# Nanobody side chains against a Haloarchaeobius DUF952 protein

The target was a DUF952 domain-containing protein from Haloarchaeobius, and the sequence used may be one domain of it. The binder was a 122-residue nanobody, numbered sequentially rather than by an antibody scheme. Every structure and binding effect here was predicted, and none was measured.

Target sequence: MGLILHIVPESDWDDDADEYRPPSLDEEGFIHCSKPEQVEDVANHPANDFPDDSLLVCIDESKVDADIEYEDGFPHIYGPLNTDAVASVVEFPITDEGEFGLPISVAMVEADVIKNSGT

Starting nanobody: QVQLQESGGGLVQAGGSLRLSCAASGNISSINGEGWYRQAPGKERELVAGIPRSGRTNYADSVKGRFTISRDNAKNTVYLQMNSLKPEDTAVYYCAVFKKIGGGPWDYEAYWGQGTQVTVSS

The site centred on a target loop running from His45 to Phe50. The nanobody's CDR2 and nearby framework also reached the acidic Asp52, Glu97 and Glu99, while CDR3 extended toward the target's Glu28, His32 and Phe74. Each step altered the best design so far, called the baseline, and was compared with it.

## Step 1: Asp107 to Phe and Tyr108 to Arg

In CDR3, Asp107 hydrogen-bonded to the target's His32 near the like-charged Glu28, and Tyr108 rested on His45 and Ala47. The double swap underperformed badly in silico and could not be placed reliably. Losing both a polar bond and an aromatic surface may have outweighed any relief of repulsion.

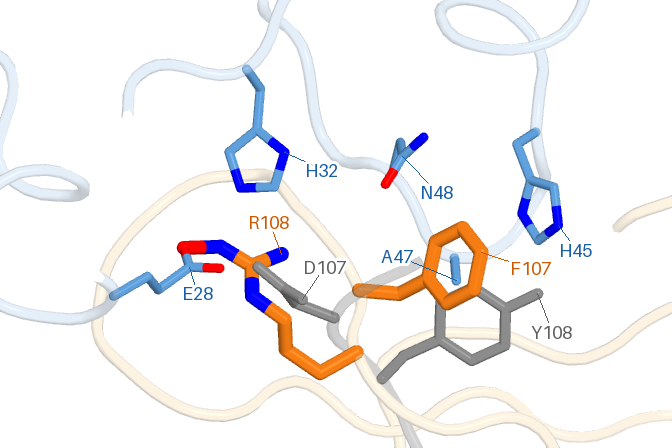
Asp107 to Phe and Tyr108 to Arg near Glu28, His32, His45 and Ala47, with old side chains gray, new ones orange and target residues blue. These views use one predicted model apiece and draw its polar contacts as dashes; the text follows the consensus of the predictions, so the two can differ.

## Step 2: Pro105 to Lys

Pro105 of CDR3 lay against the target's His32 and Val42. Lysine was predicted to impair binding, and its pose was uncertain. A flexible, charged chain probably suited this spot less than a compact ring that restrained the loop.

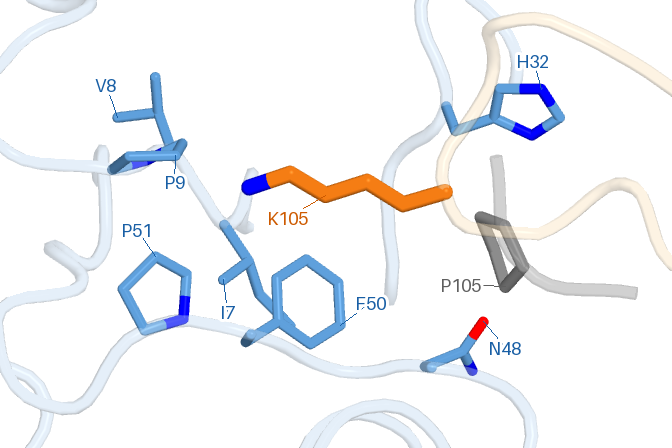
Pro105 to Lys, overlaid on the baseline pose near target His32, Asn48 and Phe50.

## Step 3: Pro52 to Leu and Thr57 to Ile

In CDR2, Pro52 sat on the target's Pro46 and Asp49, while Thr57 only grazed Gly98 and Glu99. Predicted binding fell sharply, with no dependable arrangement. Extra hydrocarbon may have been unwelcome beside acidic residues, but neither swap was tested alone.

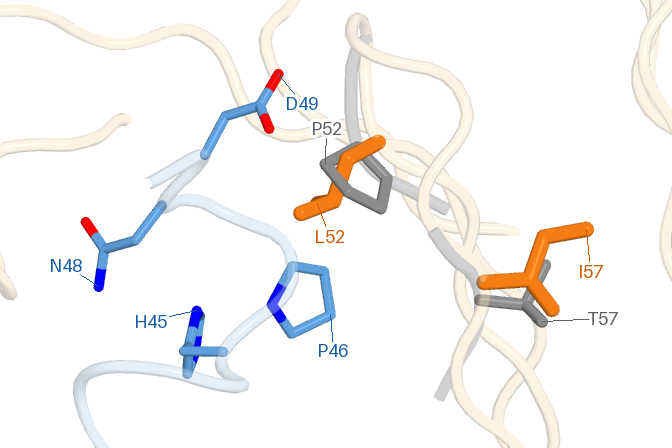
Pro52 to Leu and Thr57 to Ile, with target Pro46, Asn48 and Asp49.

## Step 4: Phe98 to Tyr and Lys100 to Thr

Phe98 of CDR3 covered the target's His45, Pro46 and Ala47, and Lys100 hydrogen-bonded to Asn48. The pair underperformed in silico, leaving the pose unresolved. Threonine may have been too short to reach Asn48, or the tyrosine hydroxyl hard to accommodate.

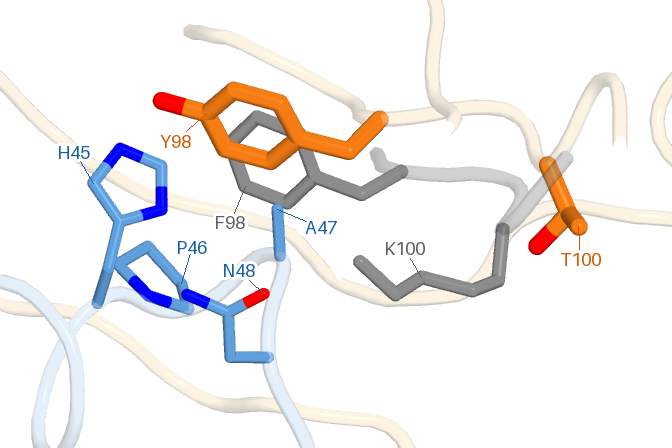
Phe98 to Tyr and Lys100 to Thr beside target His45 through Asn48.

## Step 5: Gly104 to Tyr

Gly104 of CDR3 made only faint contact with the target's Glu28, His32 and Asn48. Tyrosine was predicted to impair binding and gave no trustworthy placement. The loop may have needed glycine's small size or unusual backbone freedom.

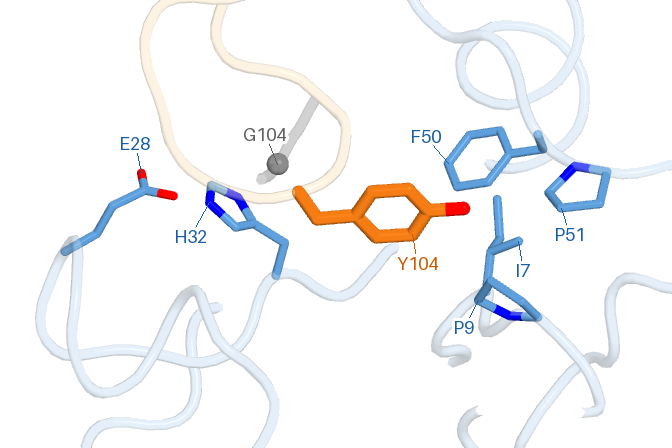
Gly104 to Tyr, overlaid on the baseline pose near target Glu28, His32 and Phe50.

## Step 6: Arg56 to Ala

Arg56 of CDR2 formed a salt bridge with the target's Asp52, hydrogen-bonded to the Phe50 backbone and leaned on Gly98 and Phe100. With alanine, the design underperformed heavily in silico and had no settled pose. A methyl group presumably lacked the reach and charge for those jobs.

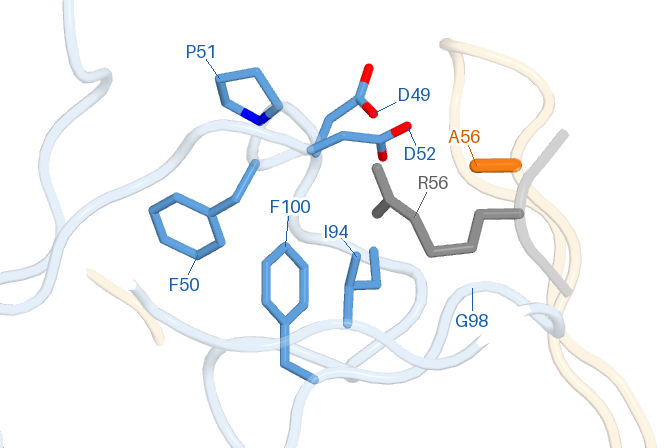
Arg56 to Ala among target Phe50, Asp52, Gly98 and Phe100.

## Step 7: Gly33 to Leu and Tyr59 to Met

Gly33 of CDR1 brushed the target's Pro46, and Tyr59 of CDR2 bonded to Glu99 through its own backbone. Together the swaps were predicted to impair binding greatly, and the complex was poorly defined. Methionine could in principle keep a backbone bond, so crowding by leucine was a plausible but untested cause.

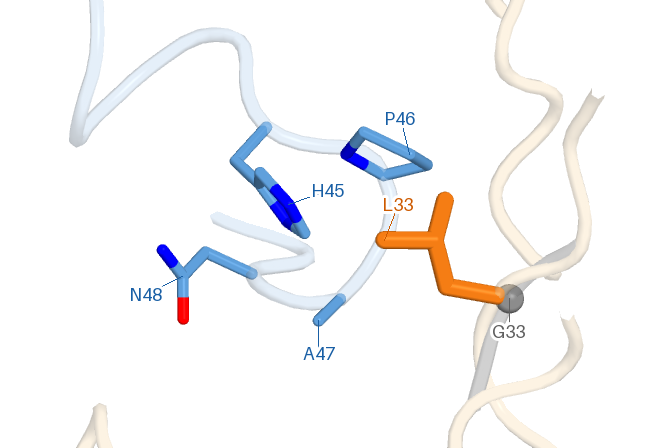
Gly33 to Leu, overlaid on the baseline pose near target His45 through Asn48.

## Step 8: Arg56 to Gln

This swap put a neutral hydrogen-bond donor in place of the arginine that engaged the target's Phe50, Asp52, Gly98 and Phe100. It underperformed by a wide margin in silico, again without a reliable pose. Taken with alanine, this suggested that the position needed arginine's charge, length or both.

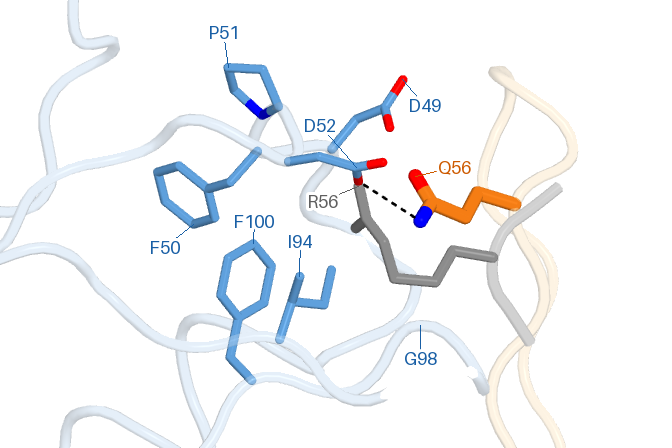
Arg56 to Gln among target Phe50, Asp52, Gly98 and Phe100.

## Step 9: Gly103 to Pro

Gly103 of CDR3 skimmed the target's Glu27 and Glu28. Proline was predicted to improve binding greatly and entered the baseline.

Its ring nestled against the target's helical Pro23, Ser24, Glu27 and Glu28. The backbone of binder Pro105 gained a hydrogen bond to Asn48, although binder Trp106 left His45. Proline probably added contact surface while stiffening a glycine-rich loop in a useful shape.

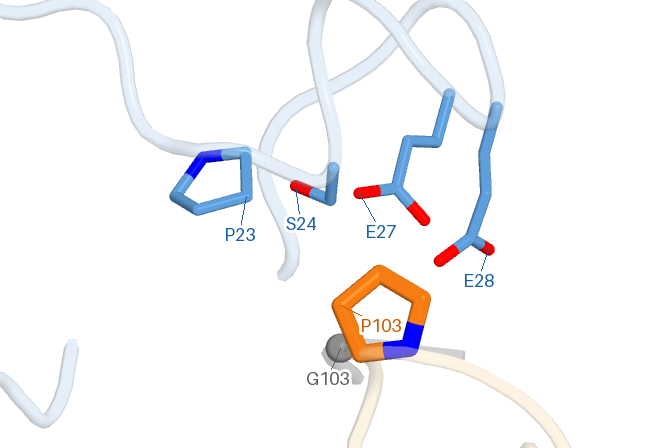
Gly103 to Pro beside target Pro23, Ser24, Glu27 and Glu28.

## Step 10: Asn32 to Leu

Asn32 of CDR1 hydrogen-bonded to the backbone of the target's Ala47. Leucine underperformed severely in silico. The nanobody adopted a different pose, with Leu32 against the target's Ile104. Leucine's side chain cannot hydrogen-bond, so the swap may have removed a contact that helped set the original orientation.

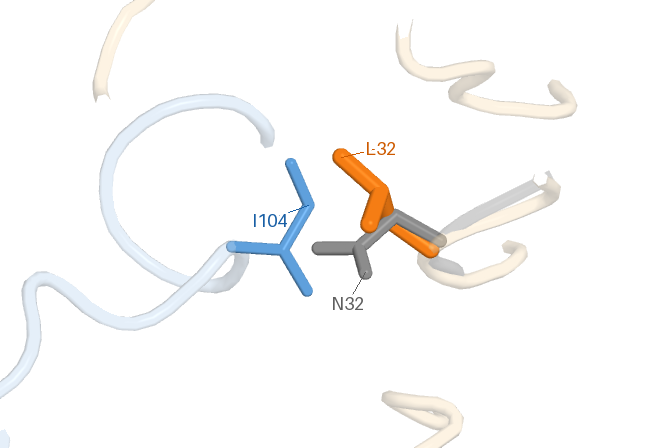
Asn32 to Leu near target Ile104, with the old binder overlaid on the new pose.

## Step 11: Pro103 to Arg and Gly104 to Asn

Pro103 contacted the target's Pro23, Ser24, Glu27 and Glu28, and the Gly104 backbone now bonded to Glu28. Replacing both was predicted to impair binding substantially, with no clear placement. Arginine might have complemented the glutamates, but the proline-glycine shape may have mattered more.

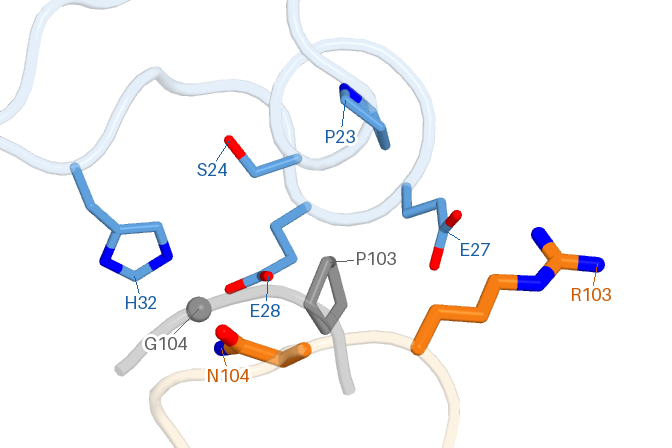
Pro103 to Arg and Gly104 to Asn, overlaid on the baseline pose near target Pro23, Ser24, Glu27 and Glu28.

## Step 12: Phe98 to Leu

Binder Phe98 still spanned the target's His45, Pro46 and Ala47. A large predicted loss followed the swap, and the pose became doubtful. Leucine kept the hydrophobic character, so the broad, flat ring was probably what this surface favored.

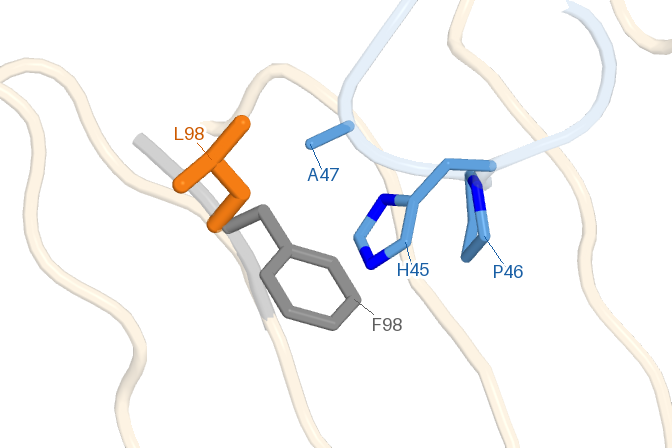
Phe98 to Leu, overlaid on the baseline pose near target His45, Pro46 and Ala47.

## Step 13: Asn32 to Leu and Asp107 to Asn

Binder Asn32 bonded to the target's Ala47 backbone, while Asp107 sat near the like-charged Glu28. The combination underperformed markedly in silico and yielded no credible pose. Leu32 had already been costly alone, so this said little about neutralizing Asp107.

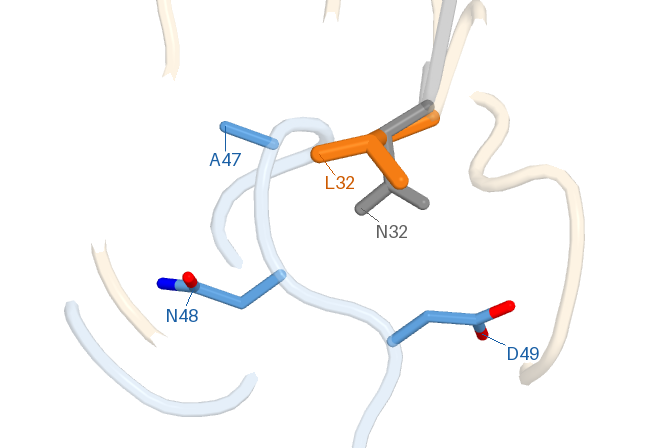
Asn32 to Leu, overlaid on the baseline pose near target Ala47, Asn48 and Asp49.

## Step 14: Asn32 to Tyr and Tyr108 to Thr

Alongside Asn32's bond to the target's Ala47, binder Tyr108 lay on His45 and Ala47 and now also hydrogen-bonded to His45. These swaps were predicted to impair binding strongly, and the orientation was undetermined. Either the bulk added at 32 or the ring removed at 108 could have been responsible.

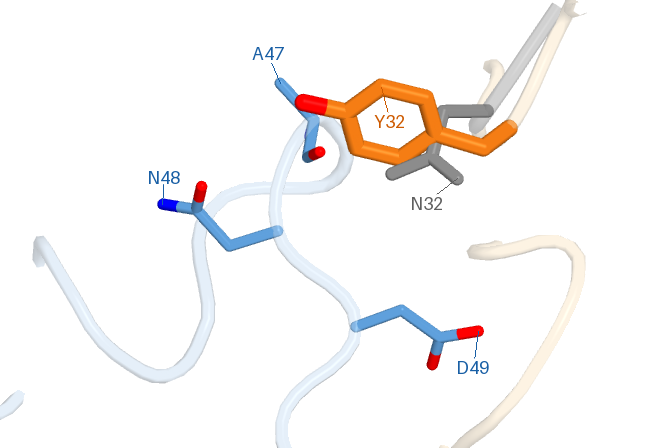
Asn32 to Tyr, overlaid on the baseline pose near target Ala47, Asn48 and Asp49.

## Step 15: Trp106 to Glu

Trp106 of CDR3 rested on the target's Val42 and Phe74. Glutamate far outperformed it in silico, and this design became the baseline.

Glu106 hydrogen-bonded to the target's His32 and His76 while lying against His32 and Phe74. Binder Pro105 gained contact with Phe50 and Asp107 regained its bond to His32, though Gly104 lost its bond to Glu28. The spot had looked hydrophobic, but its histidines apparently favored a carboxylate that could bridge them.

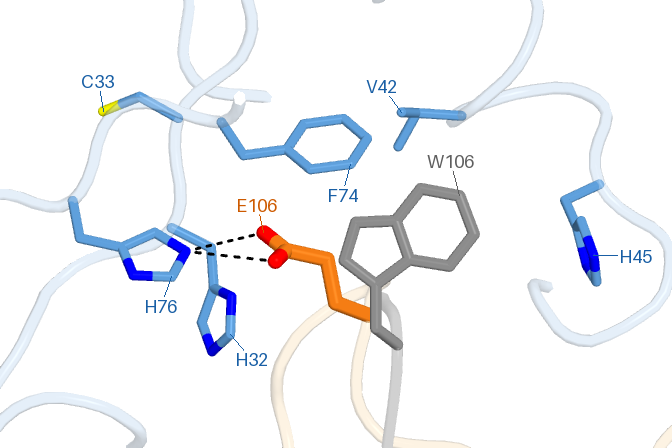
Trp106 to Glu among target His32, Val42, Phe74 and His76.

## Step 16: Pro52 to Asn and Tyr108 to Phe

Binder Pro52 touched the target's Pro46 and Asp49, and Tyr108 covered His45 and Ala47 with a hydrogen bond to His45. The pair was predicted to improve binding, and both swaps were kept.

Asn52 stayed on Pro46 and added hydrogen bonds to the target's Asp49 and Asn48 backbone. Phe108 preserved the ring contacts without the hydroxyl. Binder Lys100 gained contact with Ala47, while Ser54 lost its backbone bond to Asp49 but kept the side-chain one. The new polar bonds offered a likely explanation, though neither swap was isolated.

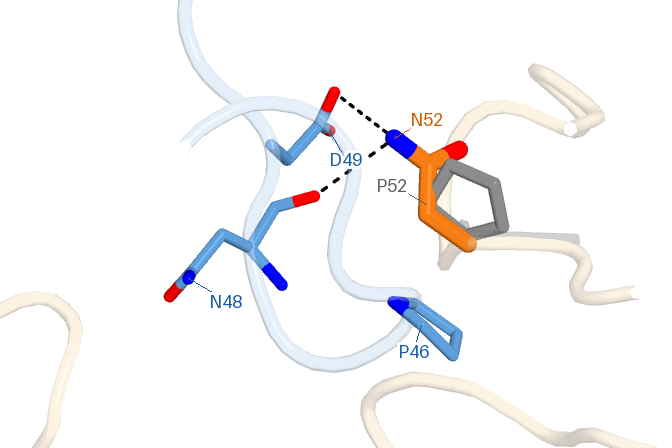
Pro52 to Asn beside target Pro46, Asn48 and Asp49.

## The resulting design

The best design carried Gly103 to Pro, Trp106 to Glu, Pro52 to Asn and Tyr108 to Phe. It far outperformed the starting nanobody in silico, with a confidently predicted interface.

Final nanobody: QVQLQESGGGLVQAGGSLRLSCAASGNISSINGEGWYRQAPGKERELVAGINRSGRTNYADSVKGRFTISRDNAKNTVYLQMNSLKPEDTAVYYCAVFKKIGPGPEDFEAYWGQGTQVTVSS

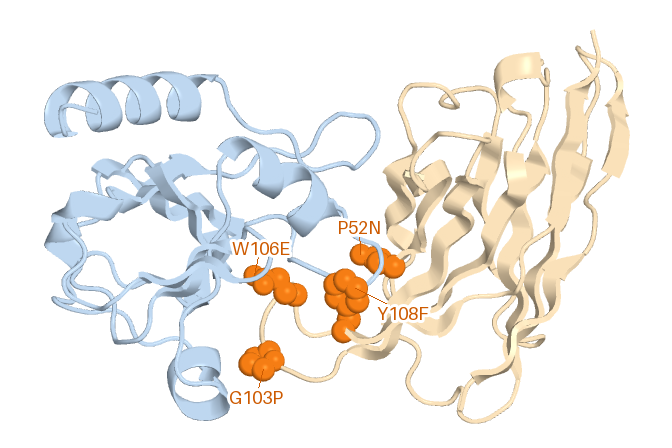
The final complex, with the target pale blue, the binder pale orange and the changed side chains as orange spheres.

## What this target wants from a binder

Over the target's His45 to Ala47, the predictions favored aromatic rings, with phenylalanine at binder positions 98 and 108. At Asn48 and Asp49, the best model used polar partners: Asn52, Ser54 and Lys100. Binder Arg56 was favored for reaching Asp52 and the Phe50 backbone, while framework Lys64, never varied, paired with the target's Glu97 and Glu99.

In CDR3, the predictions favored Pro103, Gly104 and Pro105 for a compact, shaped loop, followed by Glu106 between the target's His32 and His76. Binder Asp107 remained despite the nearby Glu28, but was never changed alone.

The predictions argued against shortening and neutralizing Arg56, replacing Phe98 with leucine, or putting tyrosine at 104 or lysine at 105. They also disfavored large hydrophobic replacements for binder Asn32, although its bond to Ala47 was not among the final contacts. Hydrophobic bulk at binder positions 33, 52 and 57 was suspect too, on the weaker evidence of paired swaps.